# Editing a nanobody against a CHC2 zinc finger protein

The target was a CHC2 zinc finger domain-containing protein from Brevibacillus laterosporus.

Target sequence: MRDQLSVEDVKMNVDILDVIQEYVILRKSGRNYVGLCPFHSEKTGSFNVNQQEQFFKCFGCGEGGVVFTFLMKITSEPFAVVLKMLRERQENGIKRVTEGSIKKSTKKLPDKELHQISTSLA

Starting nanobody, numbered sequentially like the target: QVQLVESGGGVVQTGDSLMLSCTVSGHTRSYLVAGWFRQTPRKQREFVAAIWRGAGRDIYGNSVKGRFTVSRDNAKNMVYLRMNSLKPEDTAVYFCAVQVRVGLDLEDEEYYNYWGQGTQVTVSS

Predicted starting complex, target first:
Amino acid sequence: MRDQLSVEDVKMNVDILDVIQEYVILRKSGRNYVGLCPFHSEKTGSFNVNQQEQFFKCFGCGEGGVVFTFLMKITSEPFAVVLKMLRERQENGIKRVTEGSIKKSTKKLPDKELHQISTSLA
Amino acid sequence: QVQLVESGGGVVQTGDSLMLSCTVSGHTRSYLVAGWFRQTPRKQREFVAAIWRGAGRDIYGNSVKGRFTVSRDNAKNMVYLRMNSLKPEDTAVYFCAVQVRVGLDLEDEEYYNYWGQGTQVTVSS
């Protein structure tokens, strides 16, 4: 049986901002990162991620919590599945790029040729 | 990478209903929002509807709210657009598209990373 990171170890080694940015585009706004809440309908970005304190909060709908809370909601998976996902992320991805790694140049944002790119599957 | 193929377009009459399908293949878990847009030759591309792959709400453009319904079947990697009470103004090429990450605006085409080729819907008087 493989050794597994404890819930506390996962929380300490996982940056909620890195996780949430895989699902939500965020902008830095003061001490927080802000974007459109994925859990309710709104036009103004009231979804806040506090990287220092490692929590999220939407001031529009009241949803908030830690990385596990976010992943359970966004994936619709139970805690056990989310914990497994994070353990595997840590084992396979190591820590996110900090030093010695080349920045990824993969931008997925649209550009002036969005329509042409979509039709060419490239 | 994700590939999208629309189907179900055709010629119908005013007042008819039509259902469009979008087949998603490739890395099918890699998107979080699916959307529908439409394009006429004389106007800019218009947002129609969007739906979350997971636990989100569907959103509609003002011109179709109440008449169109977006839905999905994640097990089959399908996204649907049911169009009721069709009008000649709904005549357009309809495109399915997906956001890999939730953008700052679900109606803004700049946040959609992959697009289908489109399917023609023509509504006769």

Nothing was measured at the bench; all structures and effects on binding were predicted by a model.

## 1. L to G at position 104

The binder's L104, in CDR3, lay against the target's I25 and R27. Changing it to glycine seemed to hurt predicted binding, so the starting design remained the incumbent. The variant could not be placed reliably on the target. Glycine removes the hydrophobic side chain and loosens the backbone, and either could have cost the loop its hold on I25.

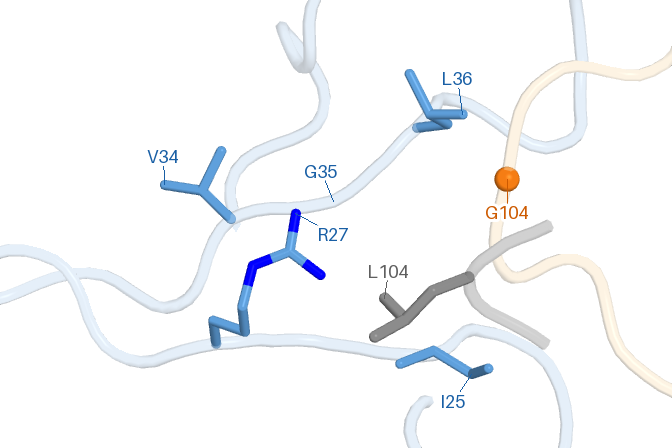
Position 104 changed from L to G near the target's I25 and R27, with the old side chain gray, the new residue orange and target residues blue. Dashes in these pictures mark polar contacts in a single prediction; a bond that most other predictions lack is treated as absent in the text.

## 2. A to G at position 55

The binder's A55, in CDR2, had no consistent contact with the target. Computationally, the glycine variant compared favorably with the incumbent and replaced it. The binder shifted on the target, but G55 made no lasting contact either, so contacts did not explain the gain. Glycine may have let the loop turn more comfortably.

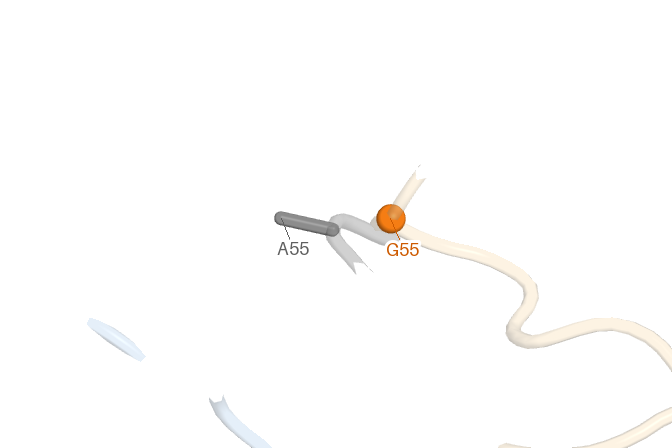
Position 55 changed from A to G, with no target residue near enough to draw.

## 3. R to L at position 101

In CDR3, R101 hydrogen-bonded to the backbone of the target's Q21 and rested against E22, Y23 and I25. The leucine variant, set against the incumbent, was predicted to be a much weaker binder and was dropped. No dependable binding arrangement emerged. Arginine combines a long packing surface with a charged, hydrogen-bonding tip. Leucine probably lacked both the reach and the polarity for this site beside the acidic E22.

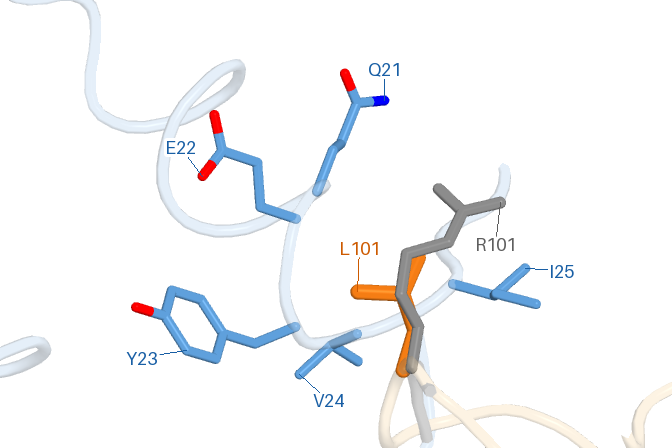
Position 101 changed from R to L beside target residues Q21 through I25.

## 4. L to I at position 104

In the incumbent, L104 touched only the target's I25. With isoleucine there, the modelled interaction was far worse, and leucine stayed. As with glycine, the binder's placement became uncertain. Isoleucine is as large and hydrophobic as leucine but branches next to the backbone, so the two results together suggested that leucine's particular shape mattered.

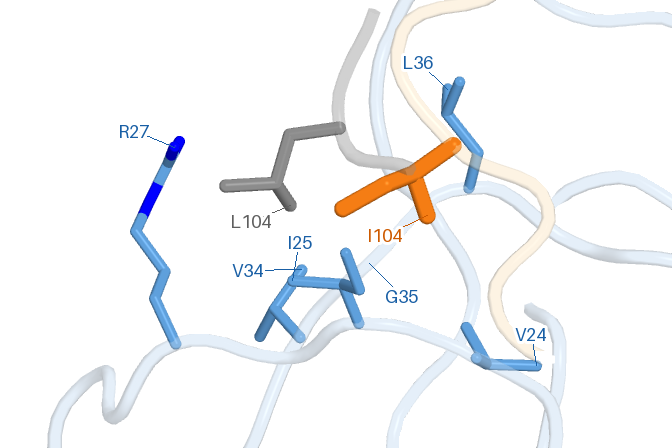
Position 104 changed from L to I near the target's V24, I25 and R27.

## 5. R to S at position 57

The binder's R57, in CDR2, leaned on the target's H40 and S41. I'd call serine here a winner for predicted binding, and this variant became the incumbent. The binder repositioned, and S57 formed a backbone hydrogen bond with the target's S41. A small side chain may have allowed a closer approach than the long arginine did.

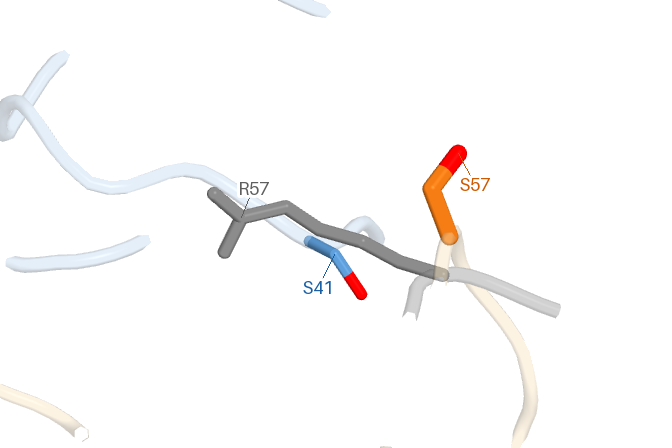
Position 57 changed from R to S next to the target's S41.

## 6. L to I at position 32

In CDR1, L32 contacted both Y23 and I74 of the target. Following the edit to isoleucine, the binder was predicted to bind more weakly, and the edit was discarded. I32 kept Y23 but lost I74, the binder moved, and its V102 lost contact with the target's L36. Leucine, which branches farther from the backbone, was probably better shaped to bridge the two target side chains.

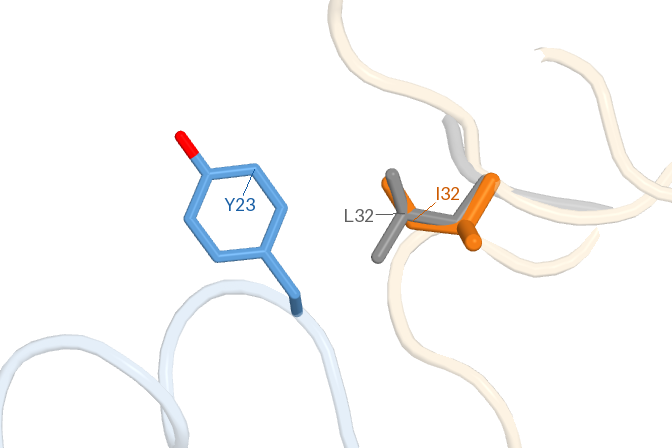
Position 32 changed from L to I next to the target's Y23.

## 7. L to P at position 106

The binder's L106, in CDR3, sat against the target's L36. Proline here appeared to hurt computed binding badly, leaving the incumbent in place. The model found no convincing complex. Proline restricts backbone rotation and has no amide hydrogen, so it may have distorted the loop that carried several of the binder's contacts.

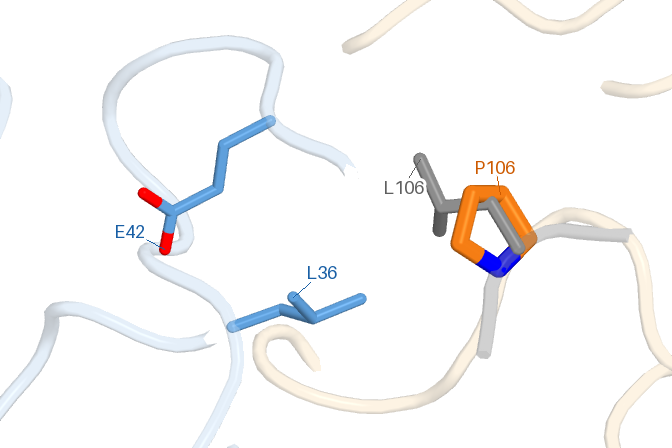
Position 106 changed from L to P near the target's L36 and E42.

## 8. G to L at position 54

The binder's G54, in CDR2, made no regular contact with the target. In the calculations, the leucine variant bound better than the incumbent and took over. L54 reached the target's I74, while the binder shifted and its S57 lost the backbone hydrogen bond to S41. Covering a hydrophobic target residue with a new side chain apparently outweighed that loss.

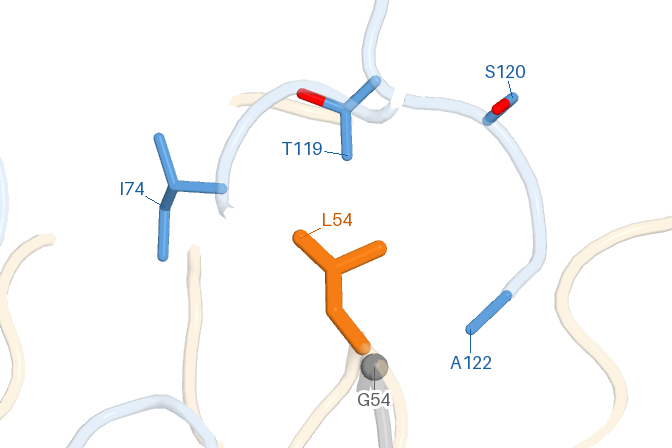
Position 54 changed from G to L near the target's I74, T119, S120 and A122.

## 9. V to F at position 102

In CDR3, V102 paired its backbone with those of the target's Y23 and I25 through hydrogen bonds, and also nestled against L36 and P38. Against the incumbent, the phenylalanine variant was a far weaker binder in the model and was set aside. It had no well-defined position on the target. Backbone pairing holds two chains close together, and the aromatic ring was probably too large for the space between them.

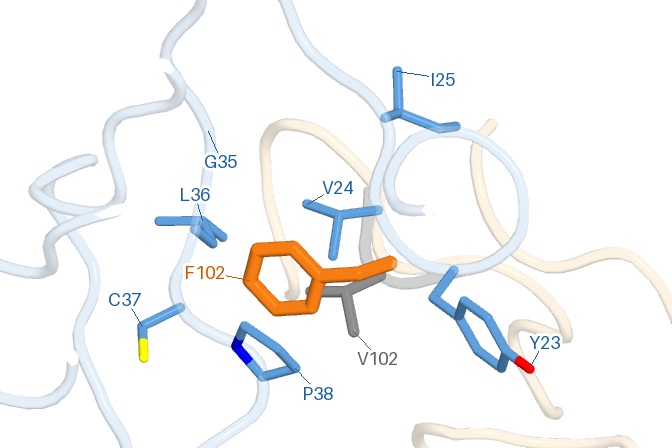
Position 102 changed from V to F among the target's Y23, I25, L36 and P38.

## 10. R to S at position 29

The binder's R29, in CDR1, had no persistent target contact. With serine there, predicted binding was about equal to that of the incumbent, which was retained. S29 did not engage the target either, suggesting that neither length nor charge mattered much here at this stage.

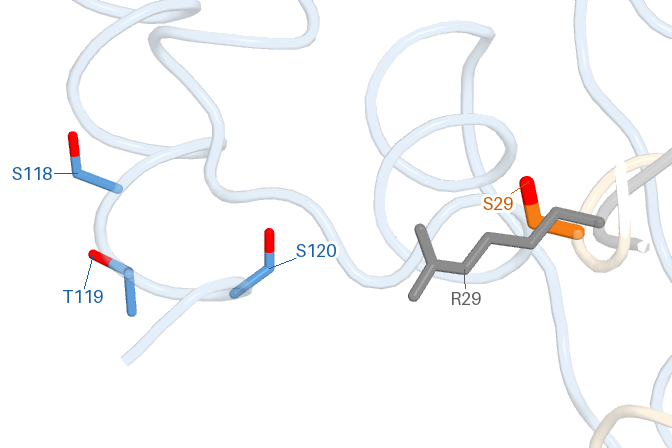
Position 29 changed from R to S near the target's S118, T119 and S120.

## 11. L to A at position 106

The binder's L106 still rested on the target's L36. I'd count alanine here as a gain in expected binding, and it was carried forward. A106 only grazed L36, but the binder settled differently: its L54 gained contact with the target's F39, and its S57 hydrogen-bonded to the backbone of S41. Trimming the side chain may have let CDR2 seat better. This also suggested that proline's problem had been its constrained backbone rather than the loss of leucine.

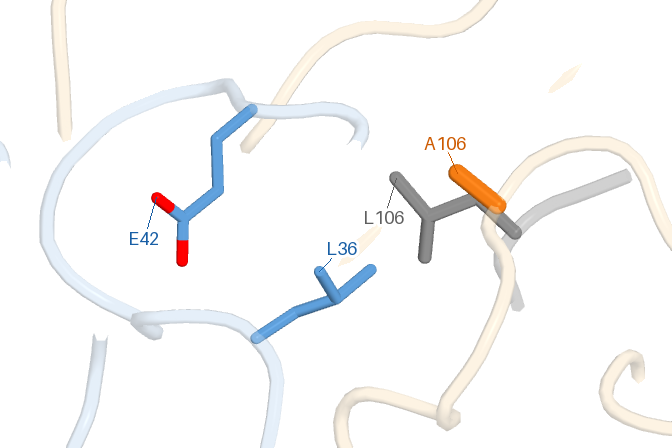
Position 106 changed from L to A near the target's L36 and E42.

## 12. V to P at position 102

The binder's V102 retained its backbone bonds to the target's Y23 and I25 and its contacts with L36 and P38. After the edit to proline, modelled binding was much weaker, so valine was kept. No trustworthy complex was obtained. Proline cannot donate a backbone hydrogen bond, so it probably broke the pairing that phenylalanine may have disrupted through bulk.

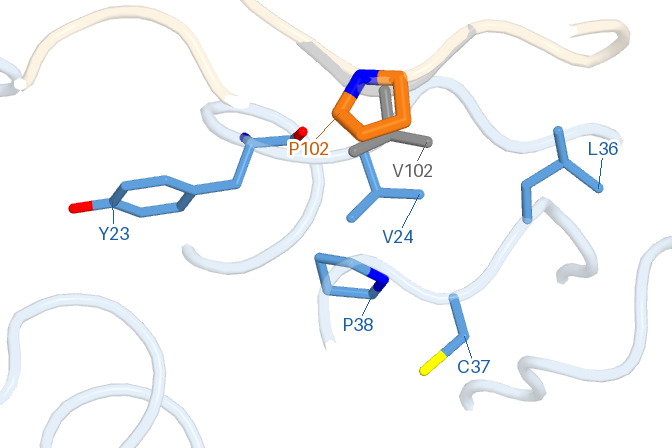
Position 102 changed from V to P among the target's Y23, V24, L36 and P38.

## 13. D to G at position 58

The binder's D58, in CDR2, only brushed the target's S41. Glycine here seemed to help predicted binding, giving a new incumbent. G58 was just as marginal a contact, but the binder's I59 now lay against the target's S41 and E42, and its V102 gained V24. S57 lost its hydrogen bond to the S41 backbone. Added flexibility, or removal of a negative charge near the acidic E42, may have let I59 approach.

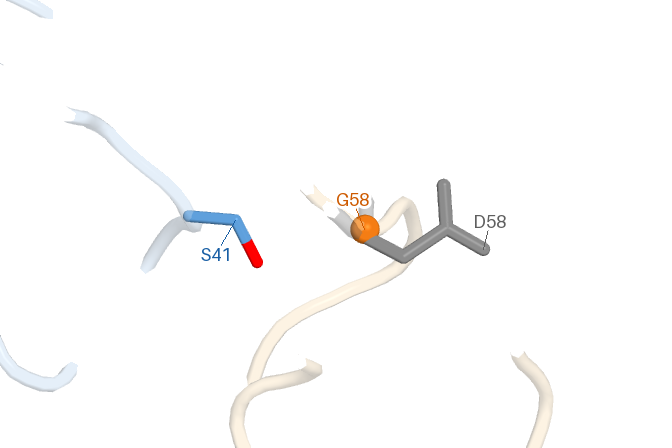
Position 58 changed from D to G next to the target's S41.

## 14. W to T at position 52

In CDR2, W52 contacted the target's L36, P38, H40 and S41 and hydrogen-bonded to the backbones of C37 and H40. Computationally, the threonine variant compared very unfavorably with the incumbent and was not kept. The model could not settle on how it bound. Threonine was probably far too small to cover the loop that tryptophan spanned.

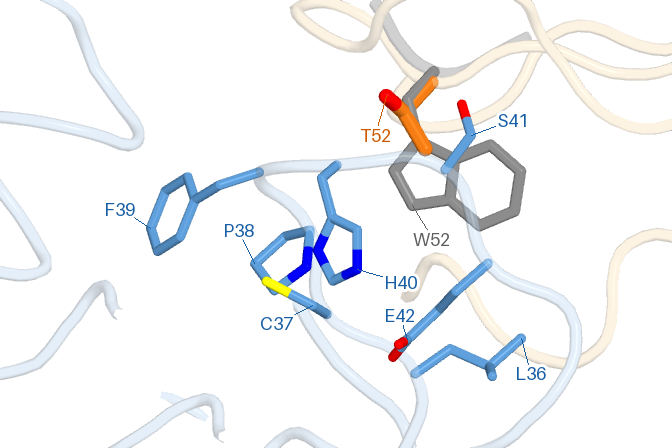
Position 52 changed from W to T beside target residues L36 through E42.

## 15. W to H at position 52

This edit replaced the same tryptophan, with its packing and hydrogen bonds along the target's L36 to S41 stretch. The histidine variant was predicted to bind far more weakly than the incumbent, which stood. Again no reliable complex emerged. Histidine is aromatic and can form hydrogen bonds, so this result and threonine's both pointed to a need for tryptophan's broad double ring.

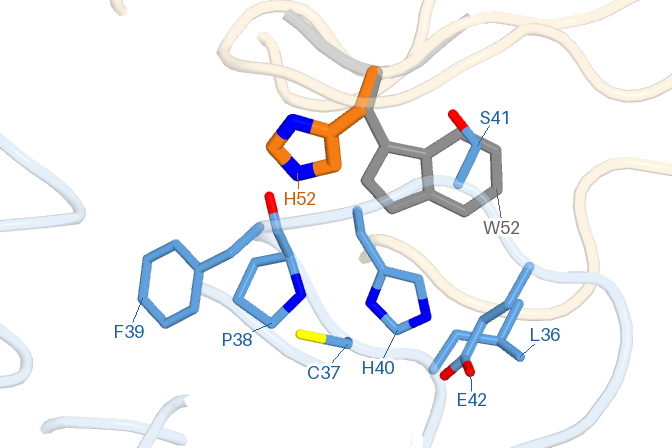
Position 52 changed from W to H beside target residues L36 through E42.

## What the predictions favored

The best design was variant 13, which carried G to L at position 54, A to G at 55, R to S at 57, D to G at 58 and L to A at 106. Its interface was modelled with confidence, and its predicted binding was far better than that of the start.

Final sequence: QVQLVESGGGVVQTGDSLMLSCTVSGHTRSYLVAGWFRQTPRKQREFVAAIWRLGGSGIYGNSVKGRFTVSRDNAKNMVYLRMNSLKPEDTAVYFCAVQVRVGLDAEDEEYYNYWGQGTQVTVSS

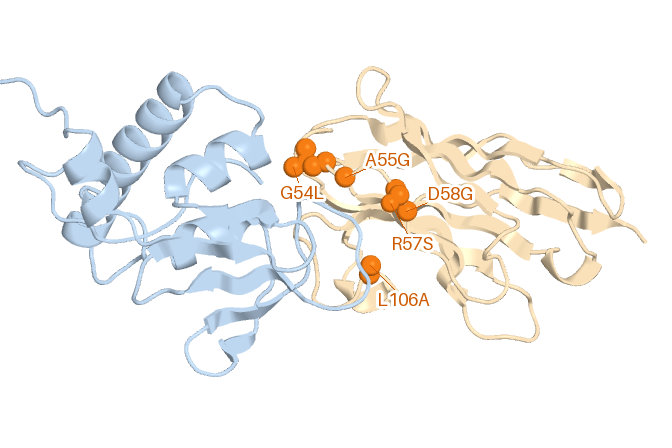
The final complex, with the target pale blue, the binder pale orange and side chains that differ from the start as orange spheres.

The predictions favored a binder that held two neighboring stretches of the target. Along the target's Q21 to L26, they called for a long, hydrogen-bonding arginine at binder position 101, a compact valine with its backbone free to pair at 102, and leucine at 104. Along the target's L36 to K43, they called for tryptophan at binder position 52. Leucines at 32 and 54 covered the target's hydrophobic Y23, F39 and I74.

Other binder contacts in the final model went untested: I59 against the target's S41 to K43, a Y60 backbone hydrogen bond and an E107 salt bridge to K43, and Y111 against I25. R29 also hydrogen-bonded to the target's T75 backbone, although it had seemed dispensable earlier.

Around this core, the predictions favored small residues at binder positions 55, 57, 58 and 106. They argued against proline at 102 or 106, a bulky ring at 102, smaller side chains at 52, 101 or 104, and even the seemingly mild exchange of leucine for isoleucine at 32 or 104.